Client: The target is a bacterial GatB/YqeY domain-containing protein, with this sequence: MSLQSKINQDIIEALKAKDEEKLSTLRLLSAAMKNLAIEKGLEKDAELEDADAAKVVKSQIKQLKDAMADFEKAGRDDLASQNKKEIGFLSEYLPEEMGEDELRKIVKQKINEFGEPTAQDFGKVMGAVMKEVGDRADGAMVKRLVQELLAS

The starting minibinder is: GPGDAPEDIYRLAVREWGLRRRYALKQDRLDEMLRNGPPPEPERDYAAKLLRRIERVQRELDRLRRRQ

The predicted pose of the binder on its target:
Amino acid sequence: MSLQSKINQDIIEALKAKDEEKLSTLRLLSAAMKNLAIEKGLEKDAELEDADAAKVVKSQIKQLKDAMADFEKAGRDDLASQNKKEIGFLSEYLPEEMGEDELRKIVKQKINEFGEPTAQDFGKVMGAVMKEVGDRADGAMVKRLVQELLAS
Amino acid sequence: GPGDAPEDIYRLAVREWGLRRRYALKQDRLDEMLRNGPPPEPERDYAAKLLRRIERVQRELDRLRRRQ
Repeated sequence: MSLQSKINQDIIEALKAKDEEKLSTLRLLSAAMKNLAIEKGLEKDAELEDADAAKVVKSQIKQLKDAMADFEKAGRDDLASQNKKEIGFLSEYLPEEMGEDELRKIVKQKINEFGEPTAQDFGKVMGAVMKEVGDRADGAMVKRLVQELLAS
Repeated sequence: GPGDAPEDIYRLAVREWGLRRRYALKQDRLDEMLRNGPPPEPERDYAAKLLRRIERVQRELDRLRRRQ
């Protein structure tokens, strides 16, 4: 079953369960997937490949996280909490993210493989880490840890 | 220059949130109408219009956040 088909099935189940928050979240995801399909020139009923569907899920999560941070800075914890719930629904469609402790070990290992890299080597170290972890790690967390460990 | 950039980002984030909620409500209405036949074209056009507005606000947010 493709990722897009699973999402569409979950929309039906959310409607039957009257789960309005999940339904709203998944409908916006579905709309974004349809827009990407149009942008790519796919036929009306063609499904996105799983890699493209996952990119849309990740983009939606990034948008929600950015807005959540803005809401928290403004003291709007009510809106931030709603975004957190939506992120939870969408995260189920992606592989479980690697925790910070595990990611730190990988970043240290890659740094050691480069010898004694400096901040000027950020791009090389970042590229090597991203090649190993792929979509299992939060890109912002990878960037932060690489910057932190290169500065030490 | 113009107002505080963090305040501009916050205002647009609230606008995006509101547009997303309006889109969700519109989709609920379209689903109710679908049970009685295909929804009228103007109703579908309004939902598409909301989605394009969401996308425009998101692009502006991305632009402002990169400048911070």

Consultant: All the structures and binding outcomes here come from computational prediction, not measurement.

Client: Is the mutant with Y23→R and Q58→A a stronger or weaker binder than the starting design?

Consultant: Far weaker, by prediction. Binder Y23 rests against target L28, and binder Q58 against target Q63. The mutant has no reliable placement on the target. Putting a charge beside leucine or shortening the glutamine could each be responsible, so the start remains our working design.

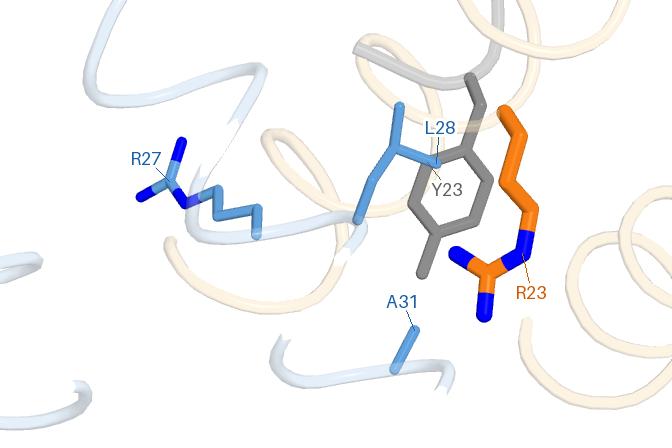
Y23→R near target R27, L28 and A31, with the old side chain gray, the new one orange and target residues blue. Here and below, any dashes link polar atoms that lie close in one sampled model; the description keeps to bonds found in a majority of the models.

Client: Could Y10→A with I54→L give a tighter hold?

Consultant: No, a much looser one is predicted, with no dependable binding position. Binder Y10 nestles against target F71, A74 and R76 and hydrogen-bonds to R76, which alanine is too small to reproduce. Binder I54 only grazes target L28, but its substitution may matter too.

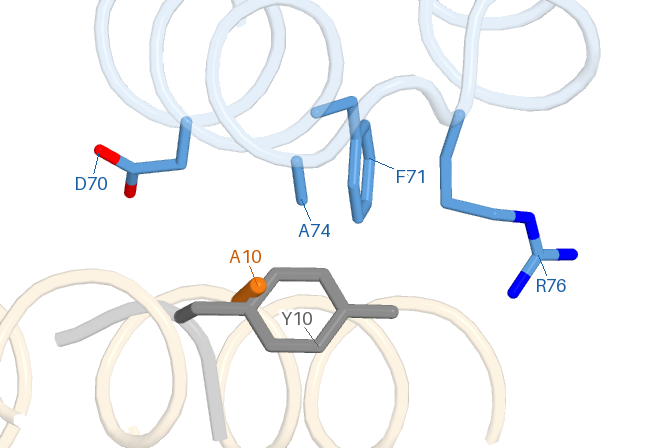
Y10→A beside target F71, A74 and R76.

Client: Do I9→Y and R65→Q tighten or loosen the modelled complex?

Consultant: They loosen it greatly, leaving its arrangement uncertain. Binder I9 lies against target D70, while binder R65 forms salt bridges with target D66 and D70. Glutamine lacks the charge for these, and tyrosine may crowd the same patch.

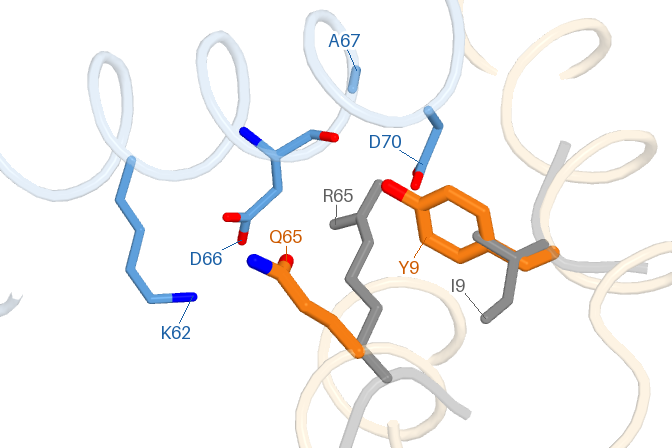
R65→Q and I9→Y, overlaid on the earlier pose, near target D66 and D70.

Client: Is the mutant with L51→D and Q58→N a better binder?

Consultant: No, it is predicted to be poorer. Binder position 51 trades contact with target A31 for a hydrogen bond to target N35. Binder N58 keeps touching target Q63 and adds a hydrogen bond to it. The new bonds may not repay the lost nonpolar contact.

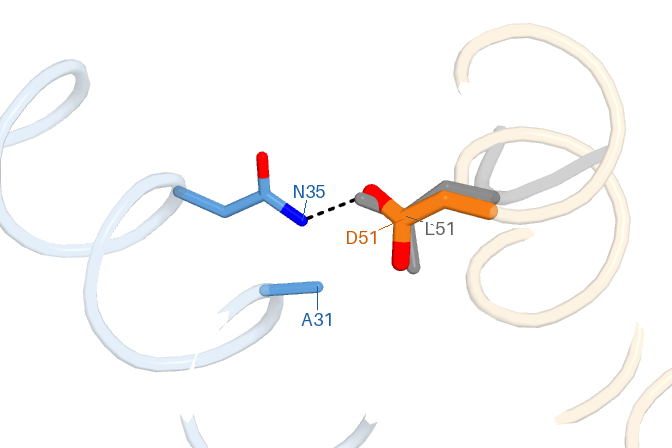
L51→D beside target A31 and N35.

Client: Is binding stronger or weaker with Y10→F and A13→L?

Consultant: The prediction is far weaker, with no trustworthy pose. Phenylalanine lacks binder Y10's hydroxyl, a likely partner for target R76. Binder A13 already meets target F71, so leucine may not fit. Either could explain it.

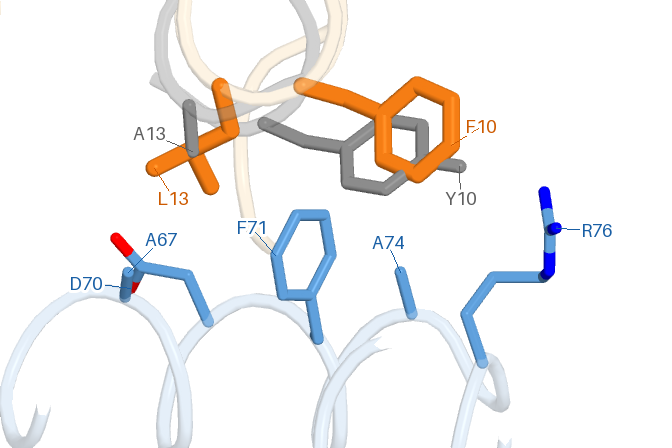
Y10→F and A13→L around target F71, A74 and R76.

Client: Could D31→Y, R35→K, E55→Q and R65→W tighten the hold?

Consultant: No, the computed hold is far looser and the placement unresolved. Aromatic rings replace the charges that pair binder D31 with target R27 and binder R65 with target D66 and D70, a plausible cost. Binder E55's hydrogen bond to target N35 may also suffer, while binder R35 has no regular contact to lose.

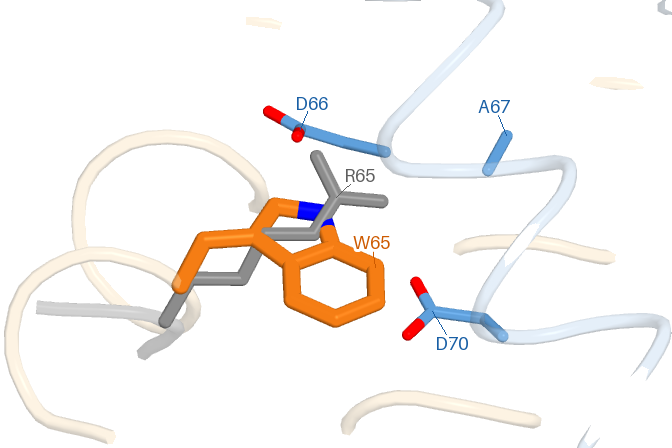
R65→W, overlaid on the earlier pose, near target D66 and D70.

Client: Do E16→R, W17→Y, A24→R and D62→R tighten or loosen the complex?

Consultant: Neither, the prediction is about level, so the working design stays. Binder R16 hydrogen-bonds to target Q63, binder R24 pairs with target E20, and R62 removes a negative charge near target D66. Binder Y17 keeps tryptophan's contacts with target F71, L79 and Q82, but not its hydrogen bond. Binder I9 also leaves target D70, and binder D28 loses its salt bridge to target R27. Gains and losses may cancel.

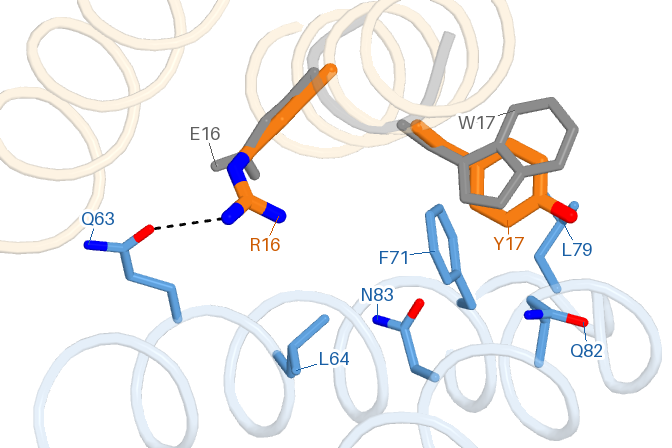
W17→Y and E16→R near target Q63, F71, L79 and Q82.

Client: Does Y23→F with E55→R make a better binder?

Consultant: No, it is predicted to be on par and is not kept. Binder F23 still rests on target L28, suggesting that the hydroxyl is dispensable here. Binder position 55 exchanges its hydrogen bond to target N35 for a salt bridge with target E39.

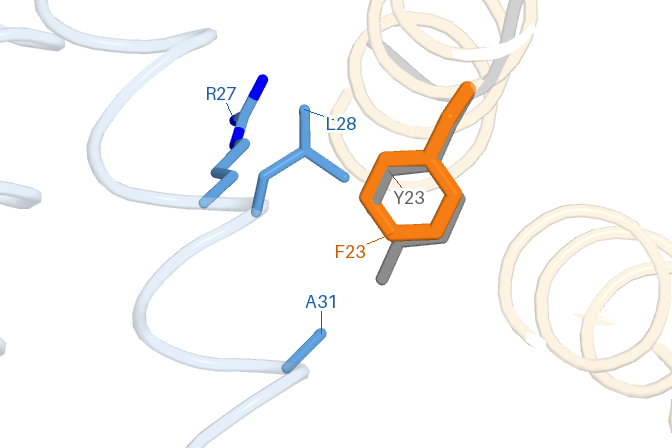
Y23→F beside target R27, L28 and A31.

Client: Is the mutant with Y10→W and D28→Y stronger or weaker?

Consultant: Much weaker in the model, which cannot place it with certainty. Tryptophan may be the wrong shape for binder Y10's site by target F71, A74 and R76, and tyrosine cannot preserve binder D28's salt bridge to target R27.

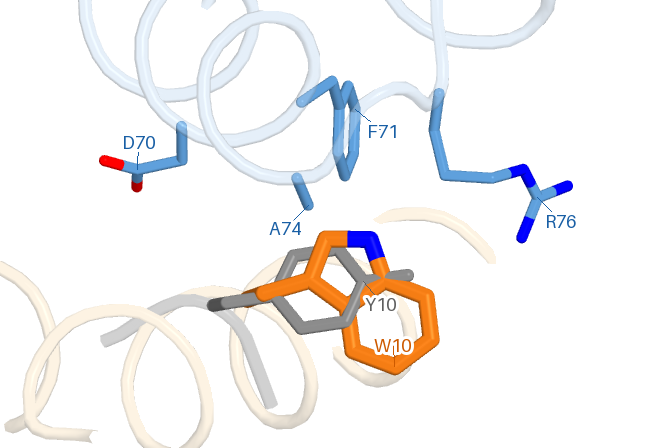
Y10→W near target F71, A74 and R76.

Client: Could V14→L with D45→Q give a tighter hold?

Consultant: Yes, a tighter hold is predicted, and this becomes the working design. Binder L14 brushes target F71 and L79, as valine does, and now R76 too. Binder position 45 has no lasting contact either way. A salt bridge appears between binder R21 and target E86, but the contacts do not clearly explain the gain.

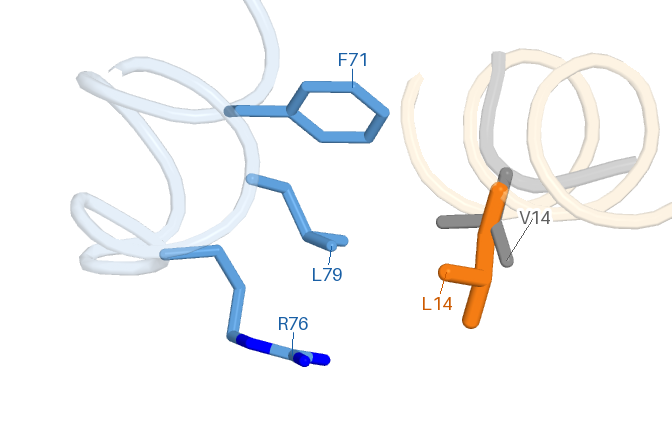
V14→L near target F71, R76 and L79.

Client: Do Y10→Q and Y23→D tighten or loosen the modelled complex?

Consultant: They loosen it sharply, and no convincing pose remains. The binder gives up the rings that meet target F71 and L28. Polar replacements probably suit these greasy surfaces poorly.

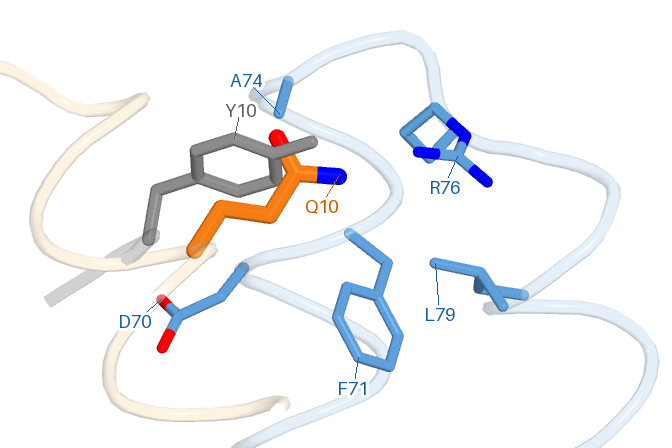
Y10→Q near target F71, A74 and R76.

Client: Is the version with R20→F and R21→Y a better binder?

Consultant: No, it is predicted to be far poorer, with its position in doubt. Both binder arginines pair with target E86, and R20 also leans on target L28. The rings remove that charge attraction and may be too bulky.

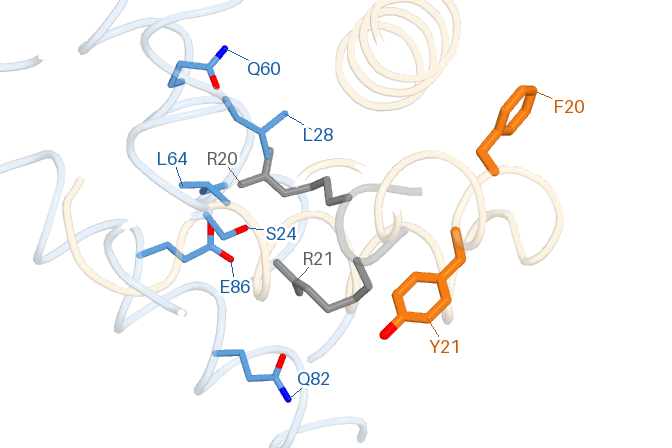
R20→F and R21→Y, overlaid on the earlier pose, near target L28 and E86.

Client: Is binding stronger or weaker with I9→Q and Q27→E?

Consultant: Weaker, the model suggests. Binder Q9 only skims target D70, where isoleucine sits snugly. Binder E27 still lies along target R27 but gains no salt bridge, and binder R21 loses its pairing with target E86. Those losses may account for it.

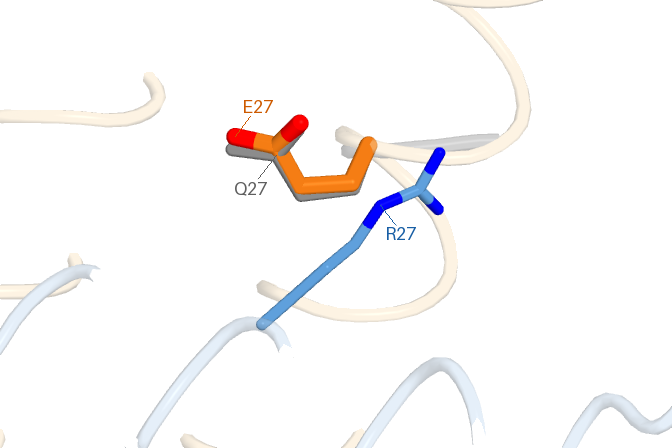
Q27→E beside target R27.

Client: Could R20→K, A24→Q, Q27→M and E55→V tighten the hold?

Consultant: Yes, the computed hold is tighter, and all are carried forward. Binder Q24 keeps contact with target S24 and now touches and hydrogen-bonds to target R27, which binder M27 also lies along. Binder K20 stays on target L28. This fit around R27 may outweigh the losses: binder positions 20 and 21 no longer pair with target E86, V55 cannot keep the hydrogen bond to target N35, and W17 leaves target F71.

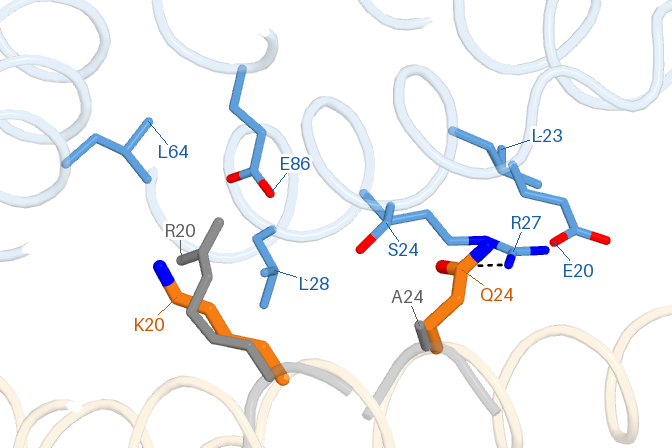
R20→K and A24→Q near target S24, R27, L28 and E86.

Client: Do D28→E, L51→A, D62→S and R65→Y tighten or loosen the complex?

Consultant: They loosen it severely in the prediction, leaving no credible placement. Serine removes binder D62's likely repulsion with target D66. However, tyrosine cannot supply binder R65's charge, alanine may fall short of target A31, and the longer glutamate may disturb the salt bridge to target R27.

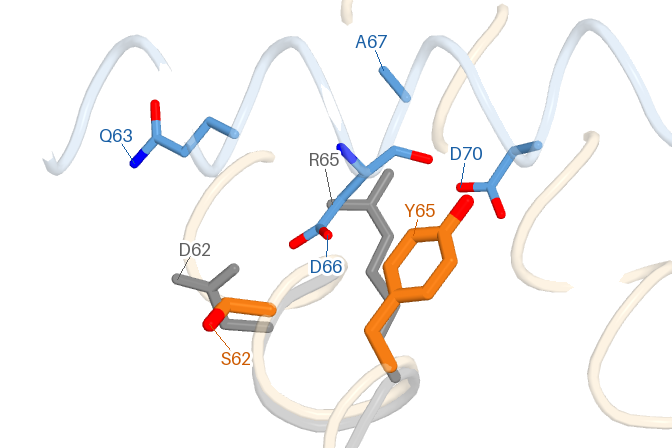
R65→Y and D62→S, overlaid on the earlier pose, near target D66 and D70.

Client: Does P6→E with W17→V make a better binder?

Consultant: Yes, it is predicted to be better and becomes the working design. Binder position 17 gives up contact with target L79 and a hydrogen bond to target Q82, but regains target F71, perhaps a more useful partner. Binder position 6 has no persistent contact before or after, though glutamate could help through the first helix's structure.

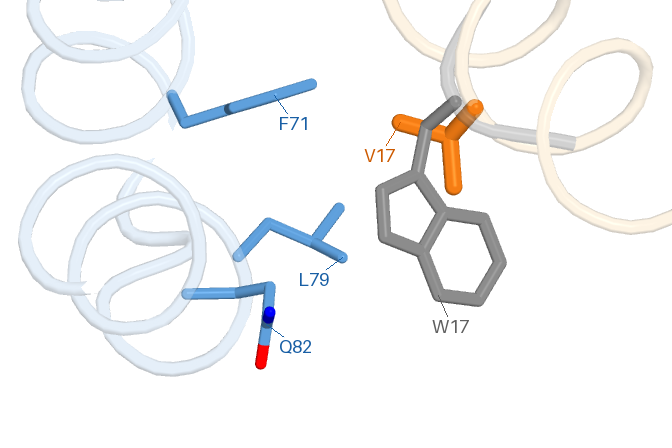
W17→V near target F71, L79 and Q82.

Client: Is the mutant with I54→L and R65→K stronger or weaker?

Consultant: Far weaker, by prediction, with no settled pose. Binder R65 rests on target D66 and pairs with target D70, and lysine keeps the charge but lacks arginine's reach and broad tip. Yet I54→L, at the fringe of target L28, also appears in an earlier much weaker mutant, so it could be responsible.

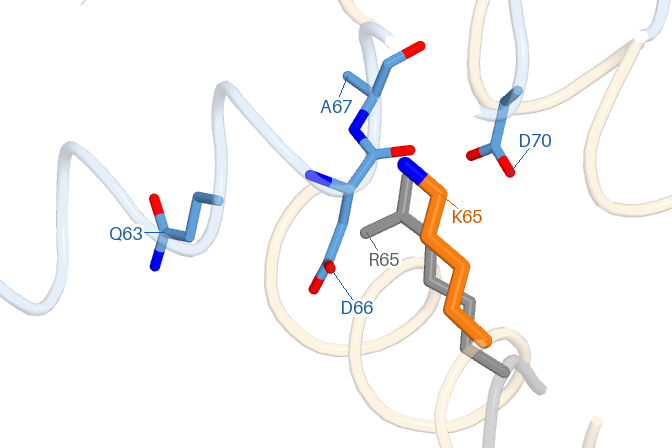
R65→K, overlaid on the earlier pose, near target D66 and D70.

Client: Could A48→D, L51→H and Q68→R give a tighter hold?

Consultant: Yes, the model gives a tighter hold, and these are kept. Binder H51 retains contact with target A31 and adds a hydrogen bond to target N35, a combination that neither leucine nor aspartate achieves. At the binder's tail, R68 gains a salt bridge to target D70, despite the nearby positive target K73. Binder position 48 still has no steady partner. Hydrogen bonds also appear from binder Q24 to target E20's backbone and from binder M27's backbone to target R27, so the credit cannot be assigned to one substitution.

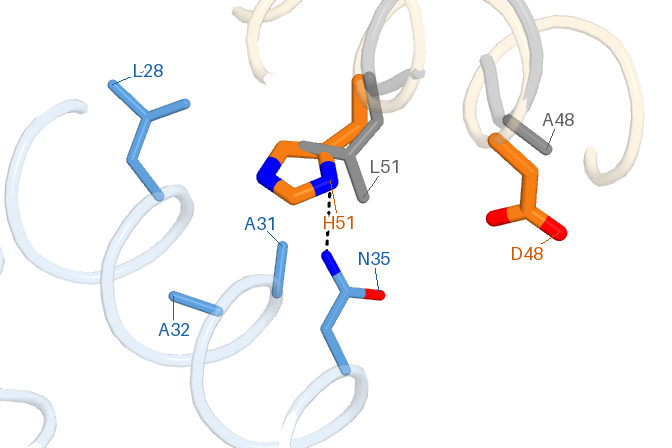
L51→H and A48→D near target A31 and N35.

Client: Which design is best overall?

Consultant: This last one, predicted to bind far better than the start, with a confidently modelled interface. It carries P6→E, V14→L, W17→V, R20→K, A24→Q, Q27→M, D45→Q, A48→D, L51→H, E55→V and Q68→R. Its sequence is: GPGDAEEDIYRLALREVGLKRRYQLKMDRLDEMLRNGPPPEPERQYADKLHRRIVRVQRELDRLRRRR

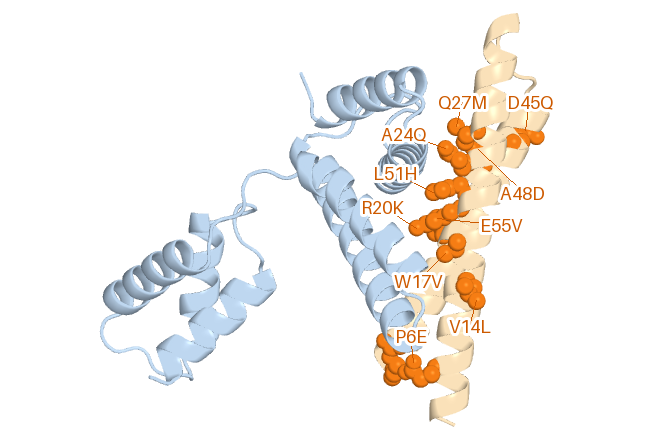
The final complex, with the target pale blue, the binder pale orange and side chains that differ from the start as orange spheres.

Client: What does this target want from a binder?

Consultant: The predictions favor nonpolar cover for target F71 from the binder's first helix: Y10, a small A13, and aliphatic L14 and V17, with I9 alongside on target D70. Target L28 suits tyrosine or phenylalanine at binder position 23 and the long side chain of K20. Target R27 suits binder Q24 and M27, with salt bridges from D28 and D31.

From the second helix and tail, they favor binder H51 against target A31 and N35, Q58 against target Q63, and arginines at 65 and 68 for target D70. Binder E6 also pairs with target K73 in the final model.

They argue against replacing binder Y10 or R65, putting a charge at position 23, placing rings at 20, 21, 28 or 31, and using I54→L. Since every mutant combines substitutions, these are patterns, and no single residue's contribution is established.